# Changing a nanobody's side chains against TusB

The starting design was a 124-residue nanobody modelled against the sulfurtransferase TusB from unclassified Gammaproteobacteria. All structures and binding effects here were computed rather than measured, and may be mistaken.

Target sequence: MTLHIITRSDTQSQSIHHCLSFIGENDILLFIEDGTYCILNNALSKQMHDKNIQCYYLQADLVARGLTTTNNTKVVDYRAFVTLTENHHPSQTWG

Starting nanobody: QVQLVESGGGLVQAGDSLTLSCAASGRTSRITLVGWFRQHPGKEREFVASISLLLDETYYADSVKGRFTISRDDVKNMVYLQMNSLKPEDTAVYYCAADIYRLTTRRAENYNYWGQGTQVTVSS

Predicted complex (target, then binder):
């Protein structure tokens, strides 16, 4: 079970698409930094939903970018981020 | 290592209330999710309720919504299941389970640590 961390938007990099090609059904996807801009891509959101991928956004990075969430968006705070990174070995960063 | 010990089960009458406790010990700071499951005689474990410690959210099976409440006390490393308006069909062995990887799941096979179970019997 792997934590996948996305740090770049879907317009800055292909890394989210590469990650989605590797990600397993029990893995966790976490968007931080500019990766949080992926929330604006509805086609990407549908792809993740269709694959039953559990995806989360770091709250501080959403707020810093003025990004709003919907009822279906799961956000984590910094303490949750630290716990997830401590518990998941290995983790993968896509940037 | 995480160890879980349930307590508070027993025999009650239909309509009564009962509170189950789950005491966590060991590396409790790693716990991300605590769930309650129950097992009726001859059946598989079924989801009852969970609390995501990282999301601070609670989830309930439809059969218990409005009657059961899951809560936590981080100082005591305790998770509680308050069961109100108990019915004979709530009779089961109740298990506390914890996970260190996921933020939410209703699937028993995804939980890493389990308590020994506590019997709840509701007489009519």
């Amino acid at each position: 079970m792997t934590l996948h961390i996305i740090t770049r938007s879907d317009t800055q990099s292909q890394s989210i698409h590469h990650c989605l090609s590797f990600i397993g059904e029990n893995d966790i996807l976490l968007f931080i930094e500019d990766g949080t801009y992926c929330i604006l891509n509805n086609a990407l959101s549908k792809q993740m939903h269709d694959k039953n991928i559990q995806c989360y956004y770091l709250q501080a990075d959403l707020v810093a970018r003025g990004l709003t969430t919907t009822n279906n968006t799961k956000v984590v705070d910094y303490r949750a981020f630290v716990t997830l990174t401590e518990n998941h070995h290995p983790s993968q960063t896509w940037g | 290592q995480v160890q879980l010990v349930e307590s508070g089960g027993g025999l009650v009458q239909a309509g009564d209330s009962l509170t189950l406790s789950c005491a966590a010990s060991g590396r409790t700071s790693r716990i991300t999710l605590v769930g309650w499951f129950r097992q009726h005689p001859g059946k598989e474990r079924e989801f009852v309720a969970s609390i995501s410690l990282l999301l601070d959210e609670t989830y309930y099976a439809d059969s218990v919504k409005g009657r059961f409440t899951i809560s936590r006390d981080d100082v005591k490393n305790m998770v509680y299941l308050q069961m109100n308006s108990l019915k004979p069909e709530d009779t089961a062995v109740y298990y506390c389970a914890a996970d260190i990887y996921r933020l939410t799941t209703r699937r028993a096979e995804n939980y890493n640590y389990w308590g020994q179970g506590t019997q709840v019997t509701v007489s009519s």

Residues are numbered sequentially along each chain, without an antibody numbering scheme.

The nanobody used all its binding loops. In CDR1, Arg30 hydrogen-bonded to target Asn87. In CDR2, Leu54 rested on the target's helical Ala80, Thr83 and Leu84, while Glu57 formed a salt bridge with target Lys74. In CDR3, the Ile100 backbone bonded to target Asn87, and Tyr101 lay against target Met1, Asn87 and His88. Arg102 reached the target's Met1 and Asn26, and Leu103 covered its Tyr56 and Leu84.

## Round 1: Leu54Val/Leu55Phe

The predicted effect of Leu54Val/Leu55Phe was negative. In CDR2, Leu54 had covered the target's helix, while Leu55 grazed its Tyr56 and Lys74 to Val76. The variant could not be placed reliably. Valine may have been too short, or phenylalanine too bulky.

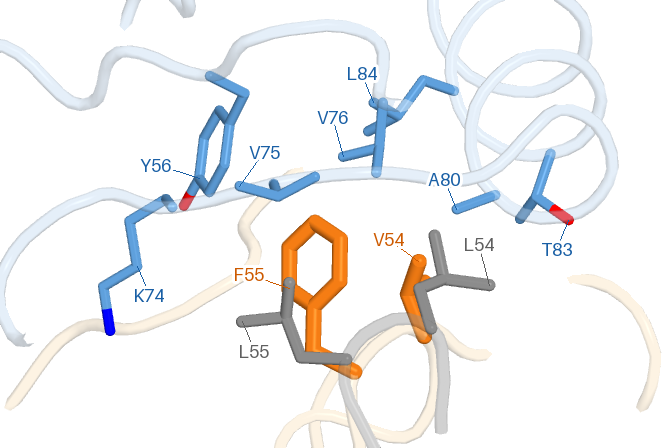
Leu54Val/Leu55Phe, with old side chains gray, new ones orange and target residues, including Tyr56, Lys74 and Leu84, blue. Here and below, any dashes link polar atoms that lie close in one sampled model; the text goes by what most predictions agree on, which may be fewer bonds.

## Round 2: Ser29Ala/Thr32Phe

Ser29Ala/Thr32Phe was predicted to be deleterious. Both CDR1 residues had skimmed target Thr83, and Thr32 also approached target Asn87. No dependable binding arrangement emerged, perhaps because an aromatic ring needed more room than this edge offered.

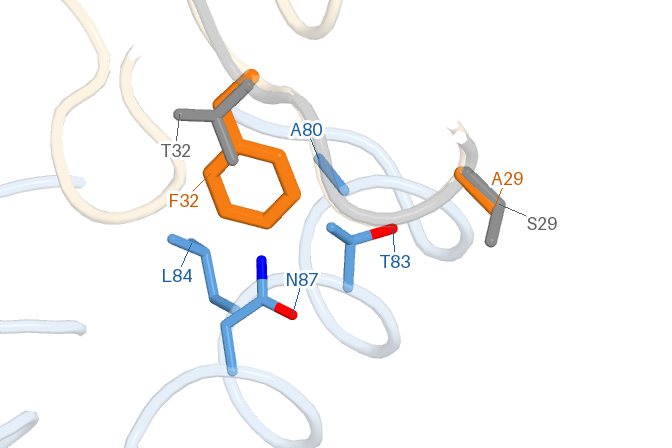
Ser29Ala/Thr32Phe overlaid on the earlier pose, near target Thr83 and Asn87.

## Round 3: Leu33Ile

With Leu33Ile, predicted affinity rose, and the change was kept. Neither side chain at this CDR1 position touched the target consistently, but nearby Arg30 gained packing against target Asn87. Any benefit was probably indirect, with isoleucine's branching adjusting the loop.

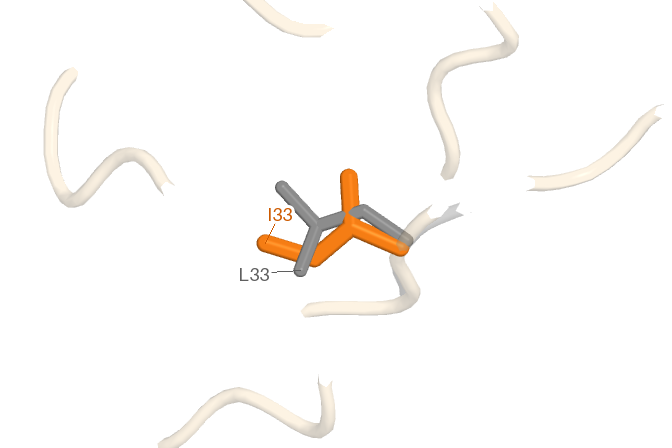
Leu33Ile, with no target residue close enough to be drawn.

## Round 4: Tyr101Arg/Thr104Glu

Tyr101Arg/Thr104Glu was superior by the score and became the best design so far. Arg101 retained tyrosine's contacts with target Met1 and His88, gave up packing on target Asn87, and added a hydrogen bond to the Met1 backbone.

Thr104 had only brushed the target. Glu104 formed a salt bridge with target Lys74, packed against and hydrogen-bonded to target Tyr56, and bonded through its backbone to target Gln54. A carboxylate suits a neighboring lysine and tyrosine hydroxyl, although either CDR3 change could have contributed.

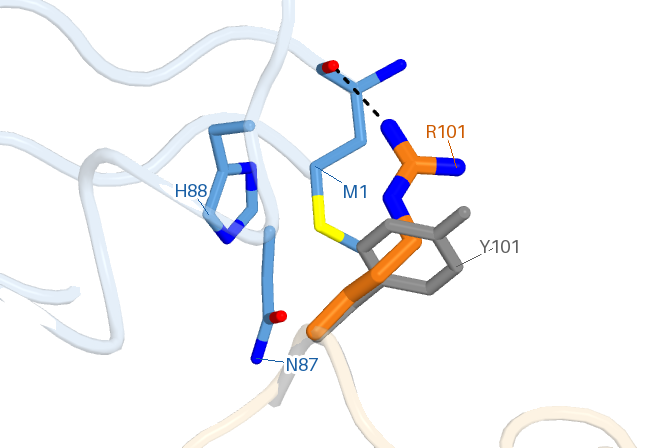
Tyr101Arg beside target Met1, Asn87 and His88.

## Round 5: Leu55Glu

Leu55Glu sent predicted affinity sharply down. Leu55 had by now settled against target Tyr56 and Lys74, and with glutamate the pose became uncertain. The site probably favored a nonpolar contact over another acid, since the binder's Glu57 and Glu104 already paired with that lysine.

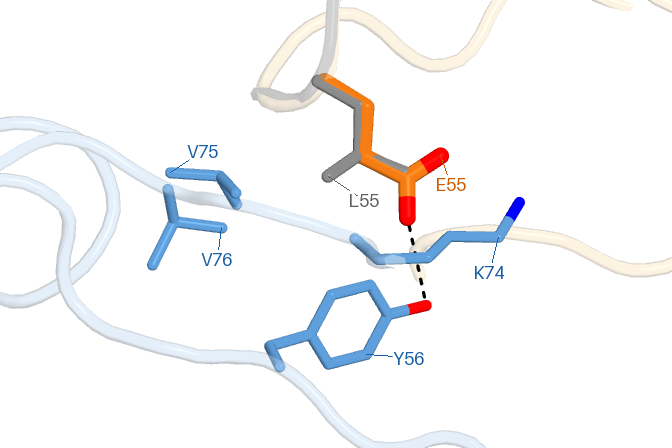
Leu55Glu near target Tyr56, Lys74, Val75 and Val76.

## Round 6: Glu104Asn

Glu104Asn had a strongly negative predicted effect. Shorter and uncharged, asparagine held none of glutamate's contacts with target Gln54, Tyr56 and Lys74. The binder's Leu55 also slipped off that lysine. This single change suggested that glutamate's reach and charge secured this side of the interface.

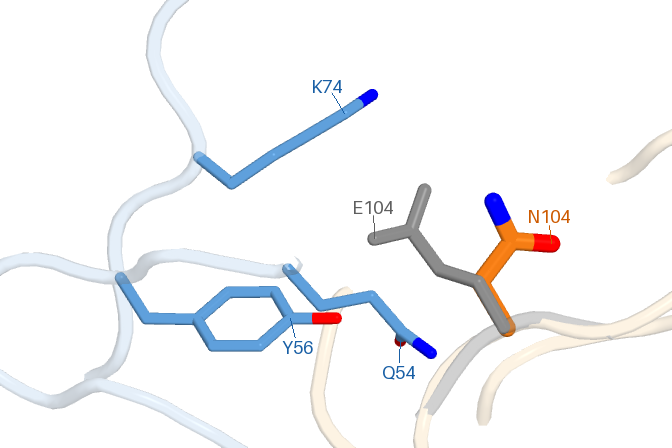
Glu104Asn with target Gln54, Tyr56 and Lys74.

## Round 7: Leu103Gln

By the score, Leu103Gln was far inferior. Leucine had nestled against target Tyr56 and Leu84, whereas the glutamine variant had no reliable placement. Burying an amide on this greasy patch would probably cost hydrogen bonds to water without replacing them.

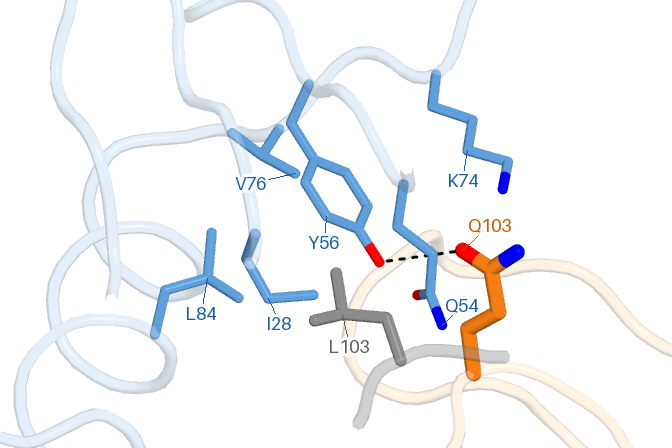
Leu103Gln among target Ile28, Tyr56, Val76 and Leu84.

## Round 8: Ser29Gln/Leu54Ile

Ser29Gln/Leu54Ile was predicted to be highly deleterious. Gln29 lost serine's faint contact with target Thr83. Ile54 still met target Ala80 and Thr83 but no longer Leu84, and the binder's Leu55 left target Lys74. Branching close to the backbone, which isoleucine shares with the valine of round 1, may fit poorly here, though neither was tested alone.

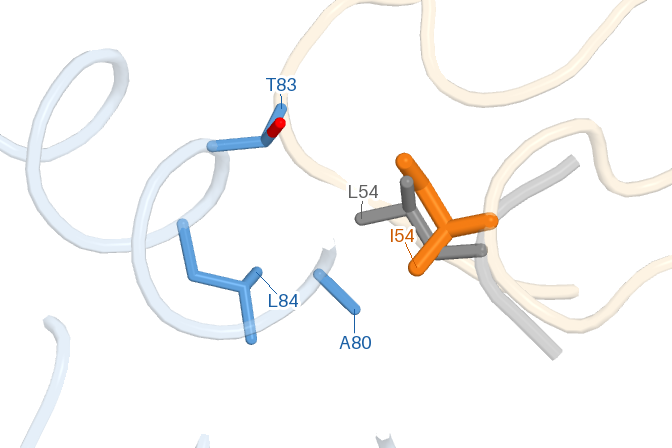
Leu54Ile against target Ala80, Thr83 and Leu84.

## Round 9: Ser29Ala/Arg102Glu

Predicted affinity fell steeply with Ser29Ala/Arg102Glu, and the model found no convincing pose. Ser29 had made little contact, but Arg102 had lain along target Met1 and Asn26 and hydrogen-bonded to the latter. Shortening it and reversing its charge was the likelier cause, although Ser29Ala was never isolated.

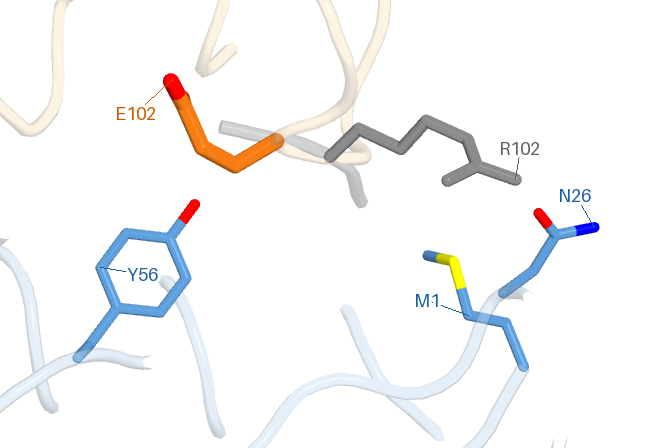
Arg102Glu near target Met1, Asn26 and Tyr56.

## Round 10: Arg102Thr

For Arg102Thr, the predicted effect was negative. Threonine lost target Asn26 and scarcely reached target Met1. Elsewhere, Leu55 lost its packing on target Lys74, and Glu104 its backbone bond to target Gln54. Arginine may therefore have helped seat neighboring parts of the binder.

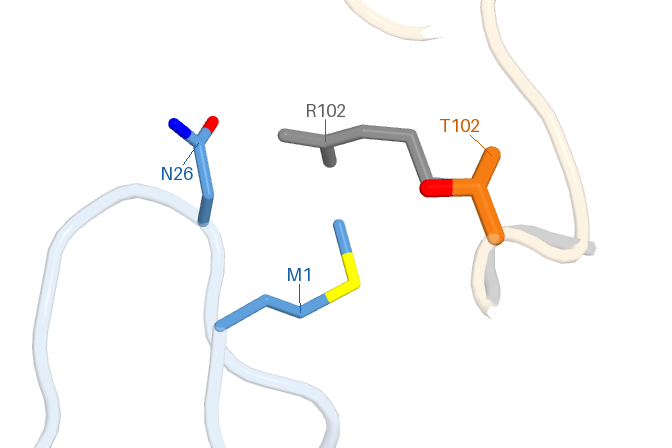
Arg102Thr beside target Met1 and Asn26.

## Round 11: Thr32Ser/Arg101Phe

Thr32Ser/Arg101Phe proved much inferior by the score, and its placement was doubtful. Thr32 had been peripheral, while Arg101 had engaged target Met1 and His88. Phenylalanine cannot donate arginine's hydrogen bond to the Met1 backbone. That is only a partial explanation, since the original tyrosine held a pose without that bond.

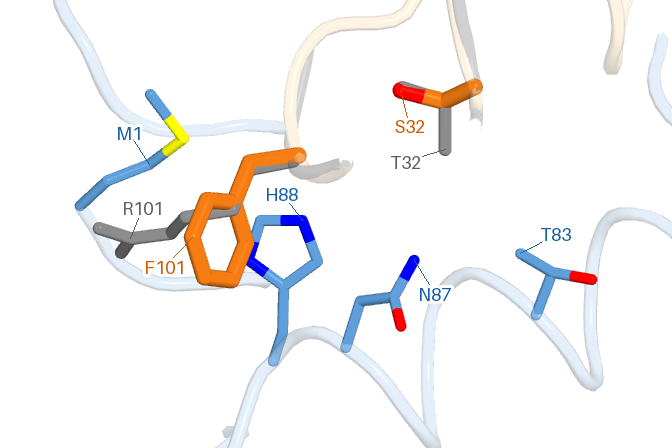
Thr32Ser/Arg101Phe overlaid on the earlier pose, with target Met1, Thr83, Asn87 and His88.

## Round 12: Ile100Val/Leu103Phe

The predicted effect of Ile100Val/Leu103Phe was severely negative, with no trustworthy pose. Ile100 had bonded to target Asn87 through its backbone, which valine could in principle also do. Suspicion thus fell more on phenylalanine, whose rigid ring may have crowded leucine's site at target Tyr56 and Leu84.

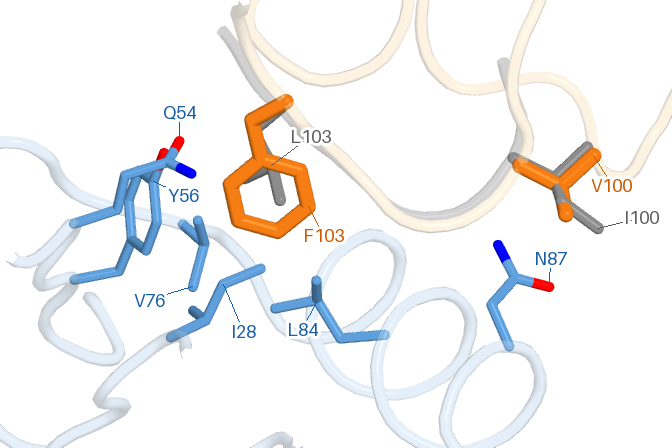
Ile100Val/Leu103Phe with target Tyr56, Leu84 and Asn87.

## Round 13: Ile100Ser/Arg102Ser

Ile100Ser/Arg102Ser lowered predicted affinity greatly, leaving the binding mode unresolved. Serine was probably too short to replace Arg102 at target Met1 and Asn26. Losing isoleucine's bulk may also have loosened the CDR3 backbone that bonded to target Asn87.

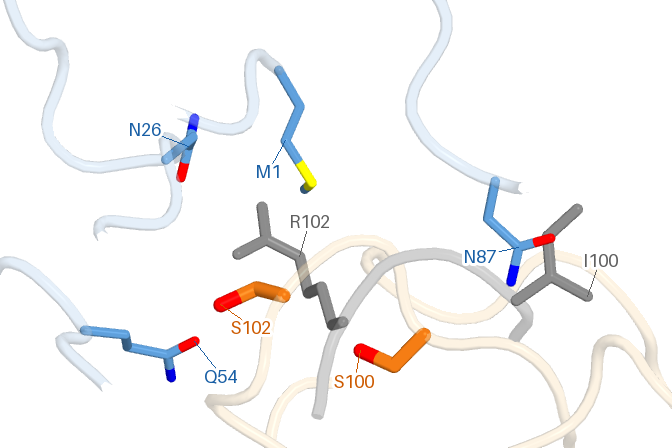
Ile100Ser/Arg102Ser overlaid on the earlier pose, near target Met1, Asn26 and Asn87.

## Round 14: Arg30Lys/Tyr59Phe

Arg30Lys/Tyr59Phe was predicted to be roughly neutral and was not kept. Lys30 reproduced arginine's backbone and side-chain hydrogen bonds to target Asn87. In CDR2, Phe59 stayed at the fringe of target Lys74, as tyrosine had, suggesting that the hydroxyl contributed little.

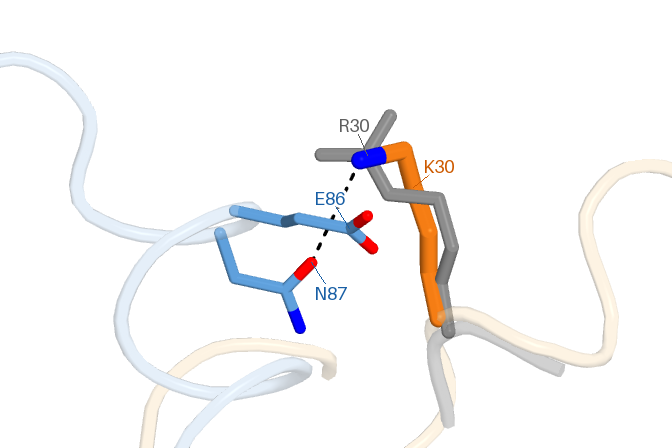
Arg30Lys beside target Glu86 and Asn87.

## Round 15: Arg101Asn/Arg102Lys

With Arg101Asn/Arg102Lys, predicted affinity dropped substantially. The arginines had spanned target Met1, Asn26 and His88, and without them the nanobody could not be positioned with confidence. Asparagine offers less reach, and lysine keeps the charge but lacks arginine's flat, hydrogen-bonding guanidinium group. Either loss could have mattered.

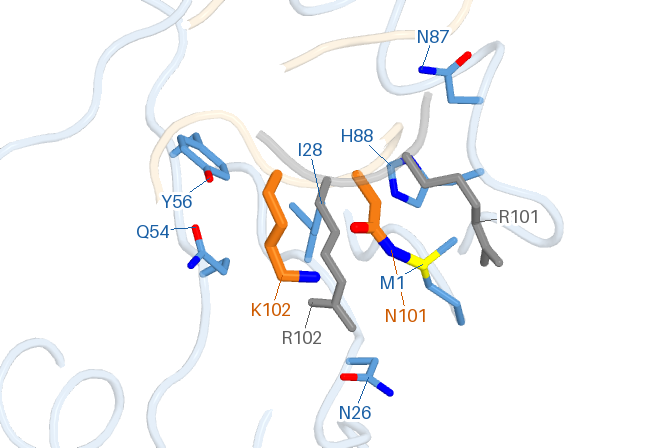
Arg101Asn/Arg102Lys with target Met1, Asn26, Asn87 and His88.

## Round 16: Leu54Met/Leu103Ile

Leu54Met/Leu103Ile was predicted to be highly beneficial, and both changes were carried forward. Met54 preserved the contacts with target Ala80, Thr83 and Leu84. Ile103 kept target Tyr56 and Leu84 and additionally reached Ile28, while the binder's Arg102 lost its hydrogen bond to target Asn26. Flexible methionine and differently branched isoleucine may have fitted the nonpolar surface more closely, but their shares could not be separated.

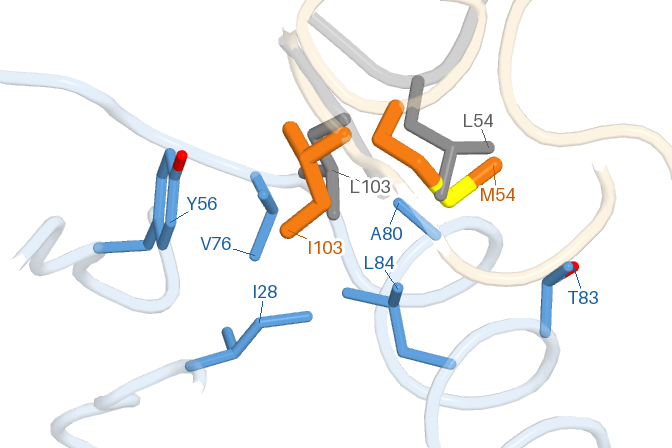
Leu54Met/Leu103Ile against target Ile28, Tyr56, Ala80, Thr83 and Leu84.

## Round 17: Ile103Trp

Ile103Trp was far inferior by the score to the best design so far. Isoleucine had fitted among target Ile28, Tyr56 and Leu84, but tryptophan yielded no credible pose. Together with the glutamine and phenylalanine variants, this suggested a site needing both nonpolar character and modest size.

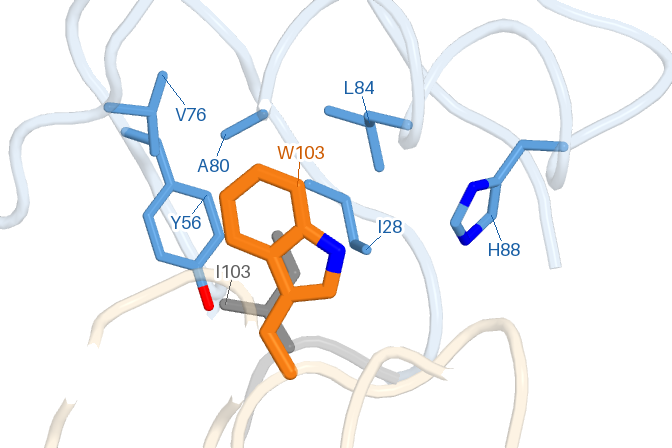
Ile103Trp among target Ile28, Tyr56, Leu84 and His88.

## Round 18: Arg102Lys

Arg102Lys caused a large fall in predicted affinity. Lysine lay against target Met1 just as arginine had, and the binder's Arg101 even gained a hydrogen bond to the backbone of target Asn87. The contacts did not explain the result, but positive charge alone appeared insufficient.

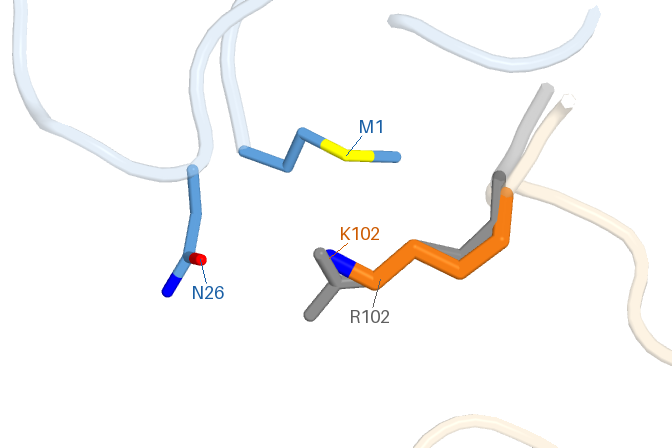
Arg102Lys near target Met1 and Asn26.

## The final design

The best design overall came from round 16 and carried Leu33Ile/Leu54Met/Tyr101Arg/Leu103Ile/Thr104Glu. It was far superior to the start by the score, and its interface was predicted with confidence.

Final nanobody: QVQLVESGGGLVQAGDSLTLSCAASGRTSRITIVGWFRQHPGKEREFVASISLMLDETYYADSVKGRFTISRDDVKNMVYLQMNSLKPEDTAVYYCAADIRRIETRRAENYNYWGQGTQVTVSS

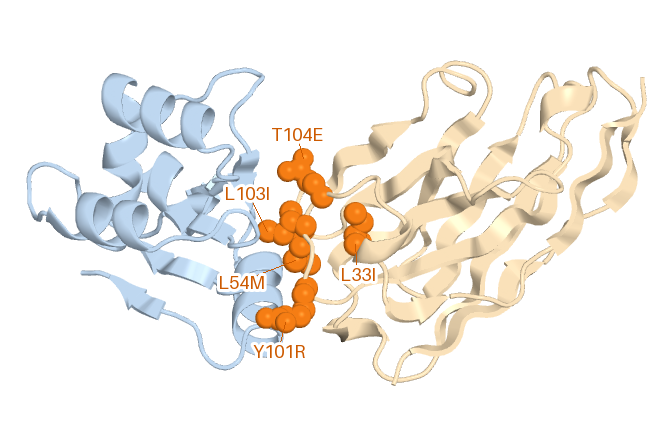
The final complex, with the target pale blue, the binder pale orange and side chains that differ from the start as orange spheres.

## What this target wants from a binder

The predictions favored medium-sized aliphatic side chains on the target's nonpolar patch: Met54 over its Ala80, Thr83 and Leu84, and Ile103 among its Ile28, Tyr56 and Leu84. Beside these, they favored nonpolar Leu55 against target Tyr56 and Lys74, with Glu104 and Glu57 pairing with that lysine.

Near target Met1 and His88, they favored Arg101 and Arg102, and every replacement of Arg102 fared worse. Target Asn87 took hydrogen bonds from the Ile100 backbone and from binder position 30, where arginine or lysine appeared to serve. Ile33 seemed to help without direct contact.

The predictions argued against polar or bulky aromatic residues at binder position 103, an acid at 55, and the shorter, neutral asparagine at 104. Valine or isoleucine at 54 and phenylalanine at 32, 55 or 101 also looked unfavorable, though the evidence came only from paired changes.